# Designing a minibinder for an HhH-GPD DNA repair protein

The target is an HhH-GPD superfamily base excision DNA repair protein from Actinomycetes.

Target sequence: MAIHITGDETADQVLTDSPFALLVGMMLDQQYPMEHAFRGPAKVLERFGTLEPATIAAADPEEFAGMCATPPAIHRFPGSMAARLQELARIVTDEYDGHAERVWLEAADGKDLLKRMMALPGFGKQKAQIFVALLAKQLDVRPDGWDAVVGDYSLEGHRSVADVVDGASLQKVRDFKKQKKAAAKEQAAT

Starting binder: QDYYYRNPVYVEFDELYMEAQATKPDDPEVQEFLKDFLDELDDLDEEDIKRKIAELKRLLGIQ

Here is the predicted structure of the unmutated complex.
Amino acid sequence: MAIHITGDETADQVLTDSPFALLVGMMLDQQYPMEHAFRGPAKVLERFGTLEPATIAAADPEEFAGMCATPPAIHRFPGSMAARLQELARIVTDEYDGHAERVWLEAADGKDLLKRMMALPGFGKQKAQIFVALLAKQLDVRPDGWDAVVGDYSLEGHRSVADVVDGASLQKVRDFKKQKKAAAKEQAAT
Amino acid sequence: QDYYYRNPVYVEFDELYMEAQATKPDDPEVQEFLKDFLDELDDLDEEDIKRKIAELKRLLGIQ
């Protein structure tokens, strides 16, 4: 199944081919436009030469961070995100034998999958729920009860990156996220 | 498009983040600060980042 998030065919192919790239893209989707965050793995692959978790985890931190910060940078905070990326790579290496897809393919059910996702650096509950929905909707990875643990992200619509399949859906998701943020801000002001 | 790439406030914080990880990797107060920053990041504007810079400098003993 093919990923179509970034509007860039090369970056989308990297996400399609590499489960680790997909995790990294989701991790970087923080204070940064989602289509640019999901292009980050392709930038790392081009500049570093591999997305192999063990090799990334073993890289010199200062050298890796410098590569991530090279324009166009992988993120607004490329040094911070480079450090987080290496931590993620280390977990995948040490706990999943370098196979990022084992995070979800070895999960016993949806609750276990959510728990595994939330143990990853940068994966709070909401980000973990969105990624579980992405796996279900776009990769047909549907452990028992997955839809019960992701709240409204299981619903049809344009609510998160899990619903992005082209430029039109990307824009609809951006609009939804903007509306949701505006509504939360208005509610807090009352 | 990397429109945040040249903002000196974000560059300064990012460099301090890296220094904190290199010099105080086992300092629980510093590590908790860095974790709290990343957990709060989506709610922070540029003025919040400036305040975080000042706080991190104090934790690192830098002027």

All structures and binding effects here are computed predictions, not measurements.

## The binder's first helix and flanking positions

Variant 1 makes D2→E/D14→P/L41→I/L44→H in the starting binder, our first reference, which has no reliable docked position from which to read contacts. The combination is predicted to be harmful, and the binder remains unplaced. Proline may disrupt helix 1, but no single substitution can be blamed.

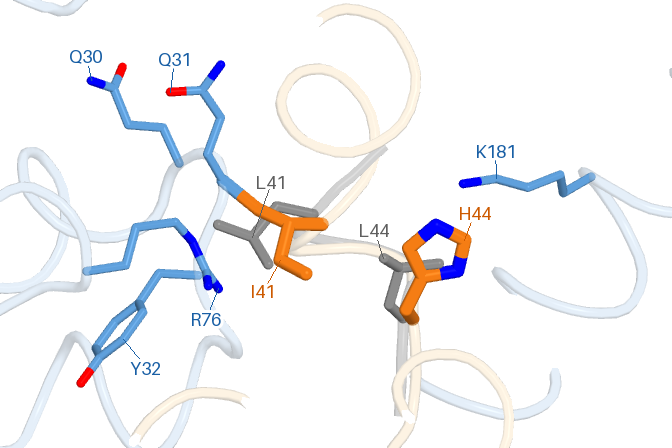
L41→I/L44→H near target Q30, Q31 and R76, with old side chains gray, new ones orange and target residues blue. In every panel, a dashed line is a polar contact in that particular model; the discussion ignores those that don't recur across predictions.

Variant 2 makes Y17→F in helix 1, where the tyrosine has no assignable contacts. The modelled interface improves, and this becomes the reference. The binder now docks with F17 against target S80, suggesting that the spot suits a nonpolar ring without a hydroxyl.

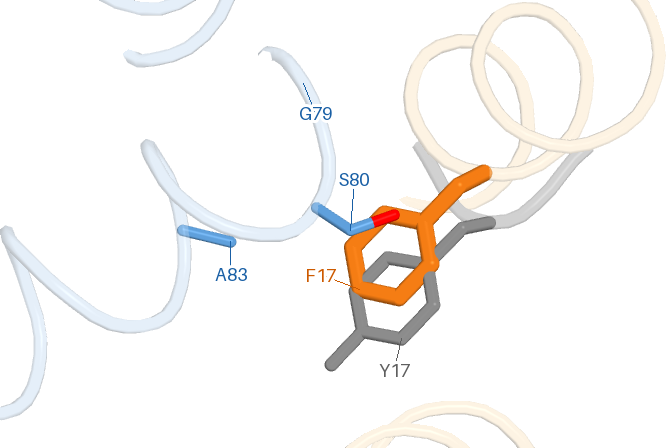
Y17→F with target G79, S80 and A83.

One turn earlier, variant 3 applies F13→M to a residue resting on target F77. The substitution is predicted to be helpful and is kept. M13 touches the same residue, perhaps fitting around its ring more easily than a rigid phenylalanine does.

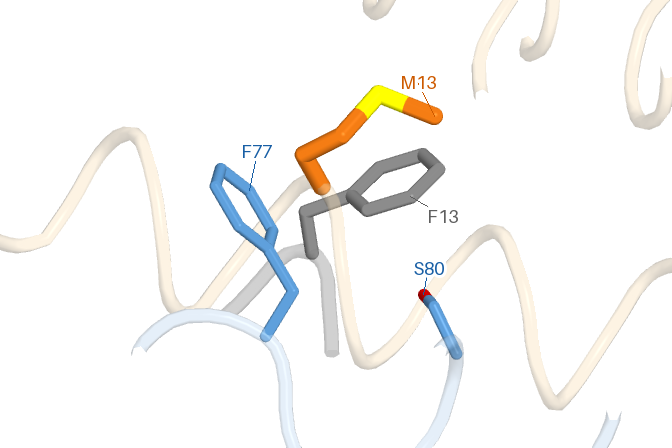
F13→M with target F77 and S80.

## The second helix and its surroundings

Variant 4 makes L38→K in helix 2, where leucine lies against target S80 and R84. The modelled interface deteriorates sharply, and no dependable pose survives. Lysine probably gives up leucine's snug fit while bringing a positive charge close to R84.

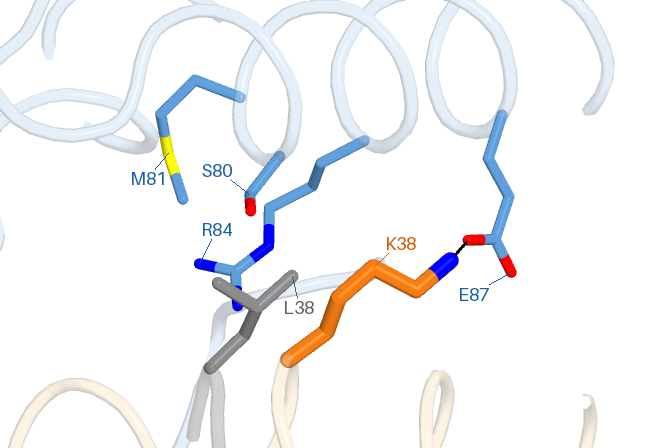
L38→K with target S80, M81, R84 and E87.

In variant 5, Y4→I changes a residue of the N-terminal loop that has no lasting target contact. It is predicted to be harmless, with no advantage, so the reference stays. I4 does reach target A73 and R76: a new contact need not bring a gain.

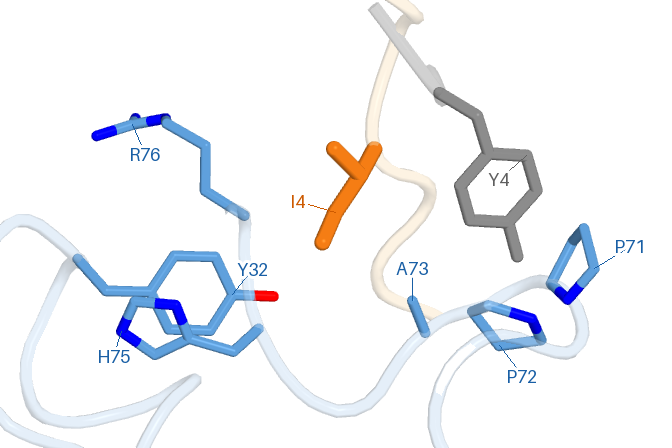
Y4→I with target residues including A73 and R76.

Variant 6 combines M13→N/F17→N/L44→R/I49→L. In the reference, M13 touches target F77, F17 covers S80 and A83, the backbone of loop residue L44 hydrogen-bonds to Q31, and I49 in helix 3 grazes F77. The set is predicted to be very harmful, leaving the binder without a reliable placement. Making two nonpolar contact residues small and polar is a plausible cause, though neither is isolated here.

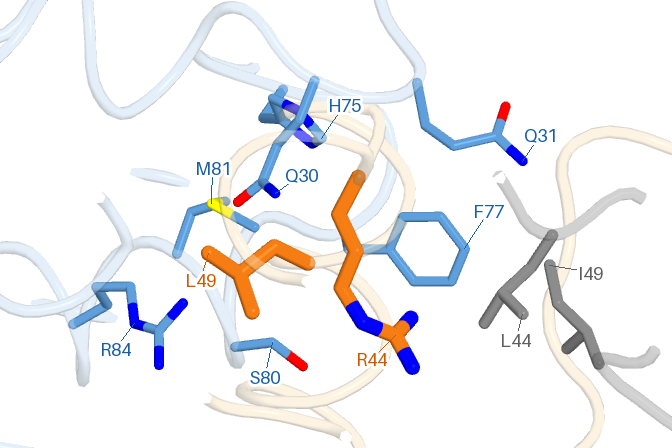
L44→R/I49→L with target residues including Q30, Q31 and F77.

Variant 7 makes E40→N at a helix 2 position with no persistent target partner. The modelled interface improves, and N40 is carried forward. It has no partner either, so contacts do not explain the gain.

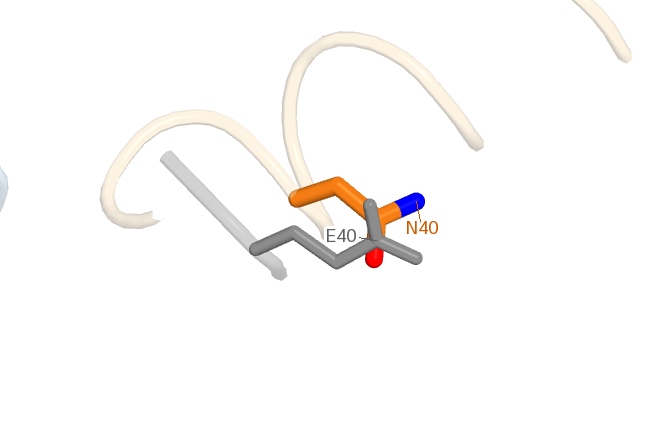
E40→N, with no target residue close enough to draw.

Variant 8 pairs A22→K/D42→E. A22 in helix 1 only brushes target E62, while D42 in helix 2 lies against Q30 and hydrogen-bonds to the backbone of Q31. The pair is predicted to be helpful and enters the reference. K22 forms a salt bridge with E62 and E42 preserves the aspartate's contacts, although binder L38 loses a backbone hydrogen bond to target Q30. The new charge pair is a likely contributor, but it is not tested alone.

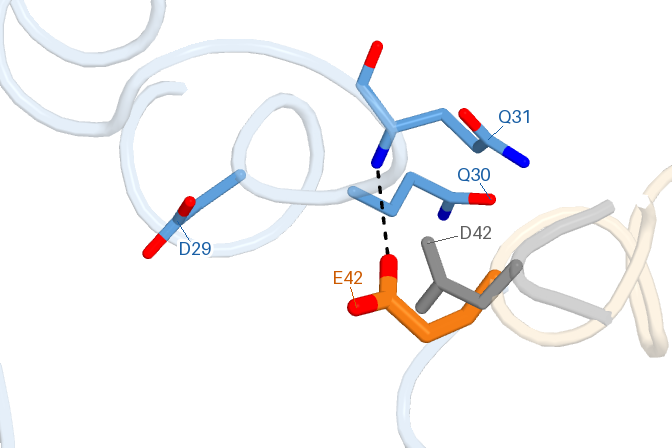
D42→E with target D29, Q30 and Q31.

## Side chains facing target F77 and S80

Variant 9 makes F37→I/I49→L, where F37 of helix 2 sits against target F77 and I49 lightly touches it. The modelled interface deteriorates greatly. L49 now meets F77 more fully and binder Y4 reaches target R76, but I37 has no steady contact. Losing the ring-to-ring packing may outweigh these additions, though the two substitutions cannot be separated.

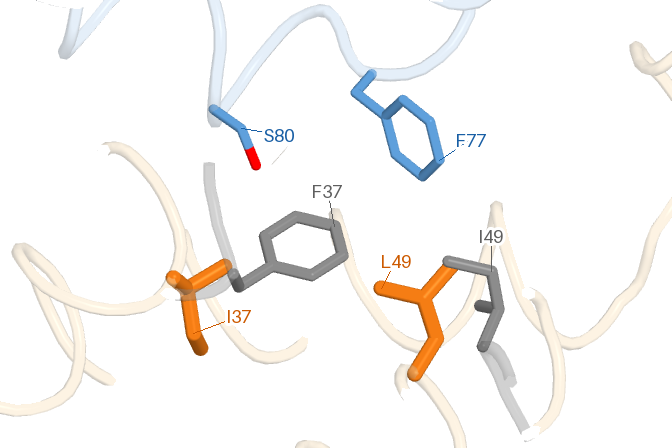
F37→I/I49→L with target F77 and S80.

Variant 10 tries L41→V in helix 2. The leucine nestles against target Q31 and F77, and its backbone hydrogen-bonds to Q31. The prediction is that this is strongly harmful. V41 retains the hydrogen bond and the F77 contact, but leans on Q30 instead of Q31. Shorter and branched near the backbone, valine probably fills the space less well.

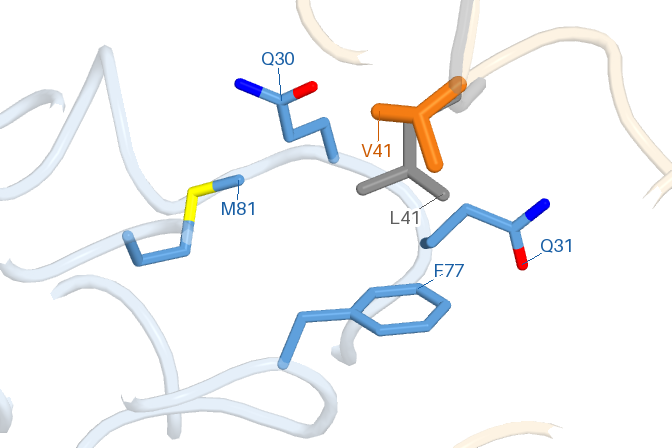
L41→V with target Q30, Q31, F77 and M81.

Variant 11 replaces the same leucine, with its Q31 and F77 contacts, through L41→A. Again the modelled interface deteriorates severely, and this time the binder has no trustworthy pose. Alanine favors helices, so together with valine it points to lost side-chain volume as the problem.

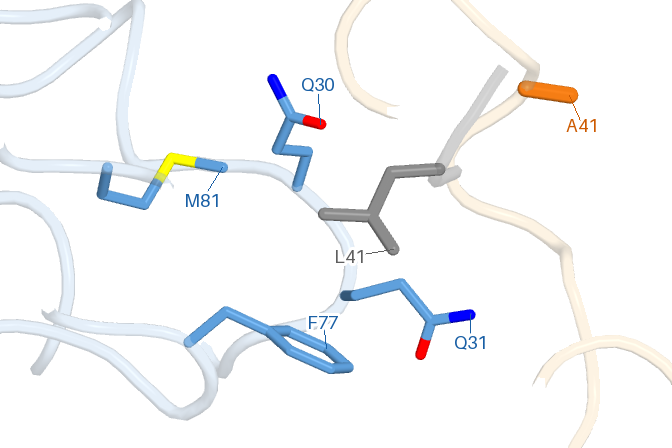
L41→A with target Q30, Q31, F77 and M81.

Variant 12 returns to helix 1 with F17→Q, replacing the ring that covers target S80. This is predicted to be highly harmful, and docking becomes uncertain. Tyrosine, asparagine (among other changes) and glutamine all leave the binder unplaced, which suggests that position 17 needs a wholly nonpolar side chain.

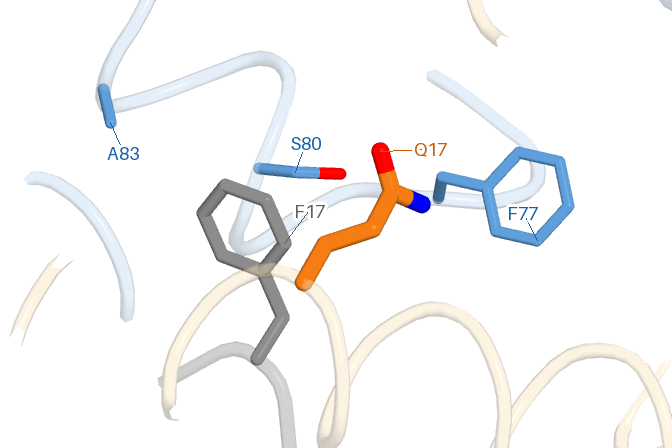
F17→Q with target F77, S80 and A83.

Variant 13 exchanges the leucine touching target S80 and R84 for its isomer, L38→I. The modelled interface deteriorates by a wide margin. I38 touches R84 and hydrogen-bonds to it through its backbone, but loses S80. Since size and hydrophobicity are conserved, shape seems to matter, and isoleucine also suits helices less well.

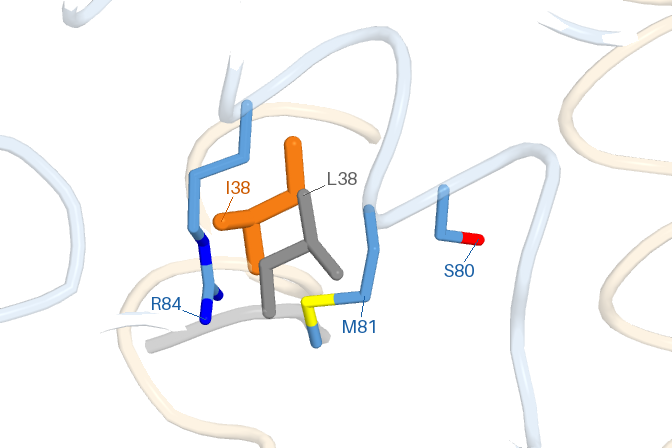
L38→I with target S80, M81 and R84.

## The rim, the termini and the helix faces

Variant 14 combines Y5→H/V9→T/Q21→R/L60→M. Only Q21, in helix 1, has a regular target contact, a slight one with A83. The set is predicted to be helpful, and all four join the reference. R21 lies across target A83 and hydrogen-bonds to Q86, binder F17 also settles against A83, and the other three remain without partners. Arginine's long stem and polar tip could explain the gain, although its share is not isolated.

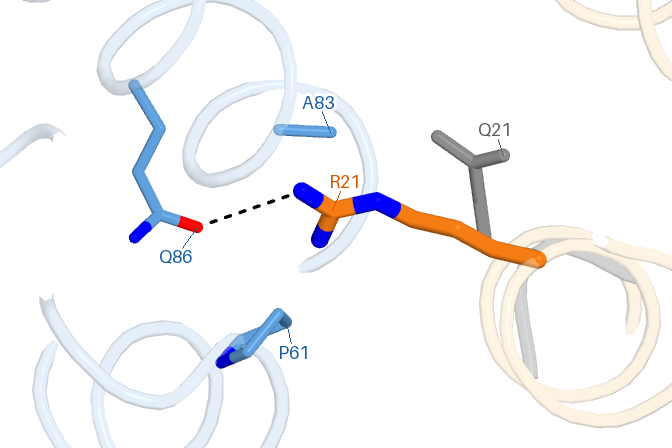
Q21→R with target P61, A83 and Q86.

Variant 15 makes Q1→S/V11→I, at the N-terminus and in helix 1, where neither residue engages the target steadily. The modelled interface is essentially unchanged, and the pair is not adopted. The replacements also lack contacts, consistent with positions outside the interface.

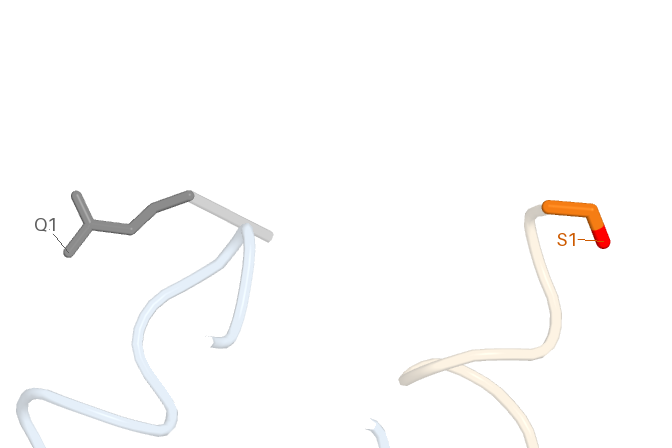
Q1→S, with no target residue close enough to draw.

Variant 16 applies Q1→S alone to that same unengaged glutamine. It is predicted to be harmless, and the reference stands. S1 finds no partner, and a backbone hydrogen bond that appears between binder E42 and target Q31 brings no evident benefit.

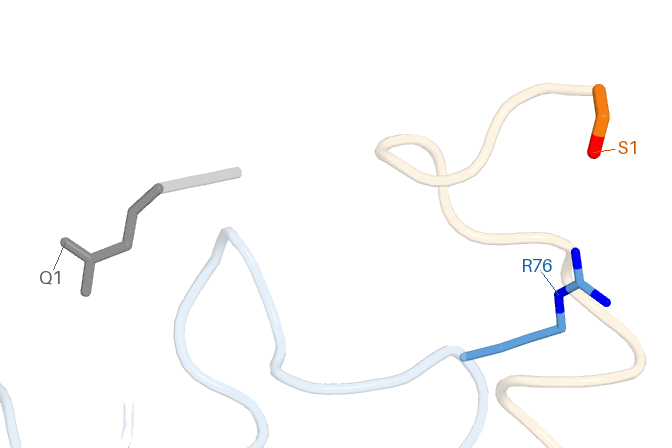
Q1→S with target R76.

Variant 17 makes Q1→K/Y10→M/F37→W/L38→F. Q1 has no partner, Y10 in helix 1 touches target R76 and F77, and F37 touches F77. L38 contacts S80 and R84, with a backbone hydrogen bond to the latter. The modelled interface deteriorates heavily. K1 stays unengaged, M10 loses R76, W37 keeps F77, and F38 adds M81 but loses the hydrogen bond. The salt bridge from binder D39 to target R84 also disappears. Larger rings may crowd this region, but the cause cannot be assigned to one substitution.

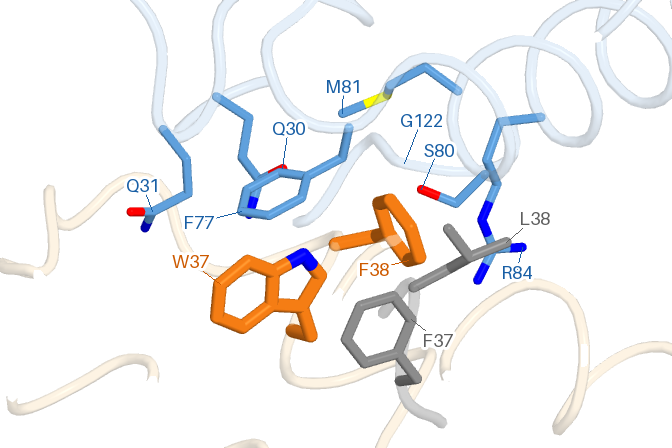
F37→W/L38→F with target residues including F77, S80, M81 and R84.

## The assembled interface

The best design is variant 14, which docks confidently and is predicted to be far better than the start. It carries Y5→H/V9→T/F13→M/Y17→F/Q21→R/A22→K/E40→N/D42→E/L60→M.

Final binder: QDYYHRNPTYVEMDELFMEARKTKPDDPEVQEFLKDFLDNLEDLDEEDIKRKIAELKRLMGIQ

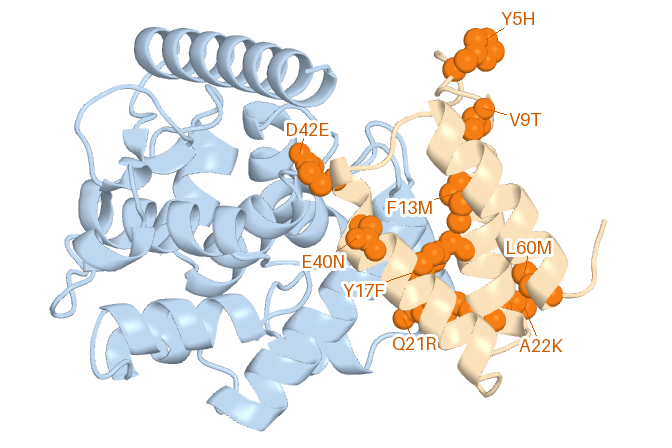
The final complex, with the target pale blue, the binder pale orange and side chains that differ from the start as orange spheres.

The predictions favor a largely nonpolar cradle around target F77, built from binder Y10, M13, F37, L41 and I49, with F17 and L38 covering the neighboring S80. Single substitutions support flexible methionine at 13, phenylalanine at 17, and leucine specifically at 38 and 41. The case for retaining Y10 and F37 rests on combined changes.

Around this center, the models favor complementary polar groups. Binder D14 hydrogen-bonds to target S80 and the G79 backbone, while the backbones of binder L41 and L44 bond to target Q31. At the rim, binder R21 reaches target Q86, K22 pairs with E62, and D39 pairs with R84. None of these polar contacts is tested in isolation.

The predictions argue against polar groups at binder position 17, lysine or isoleucine at 38, and smaller side chains at 41. Even a conservative substitution can be costly at the center, whereas those tried at positions 1, 4 and 11 make little difference.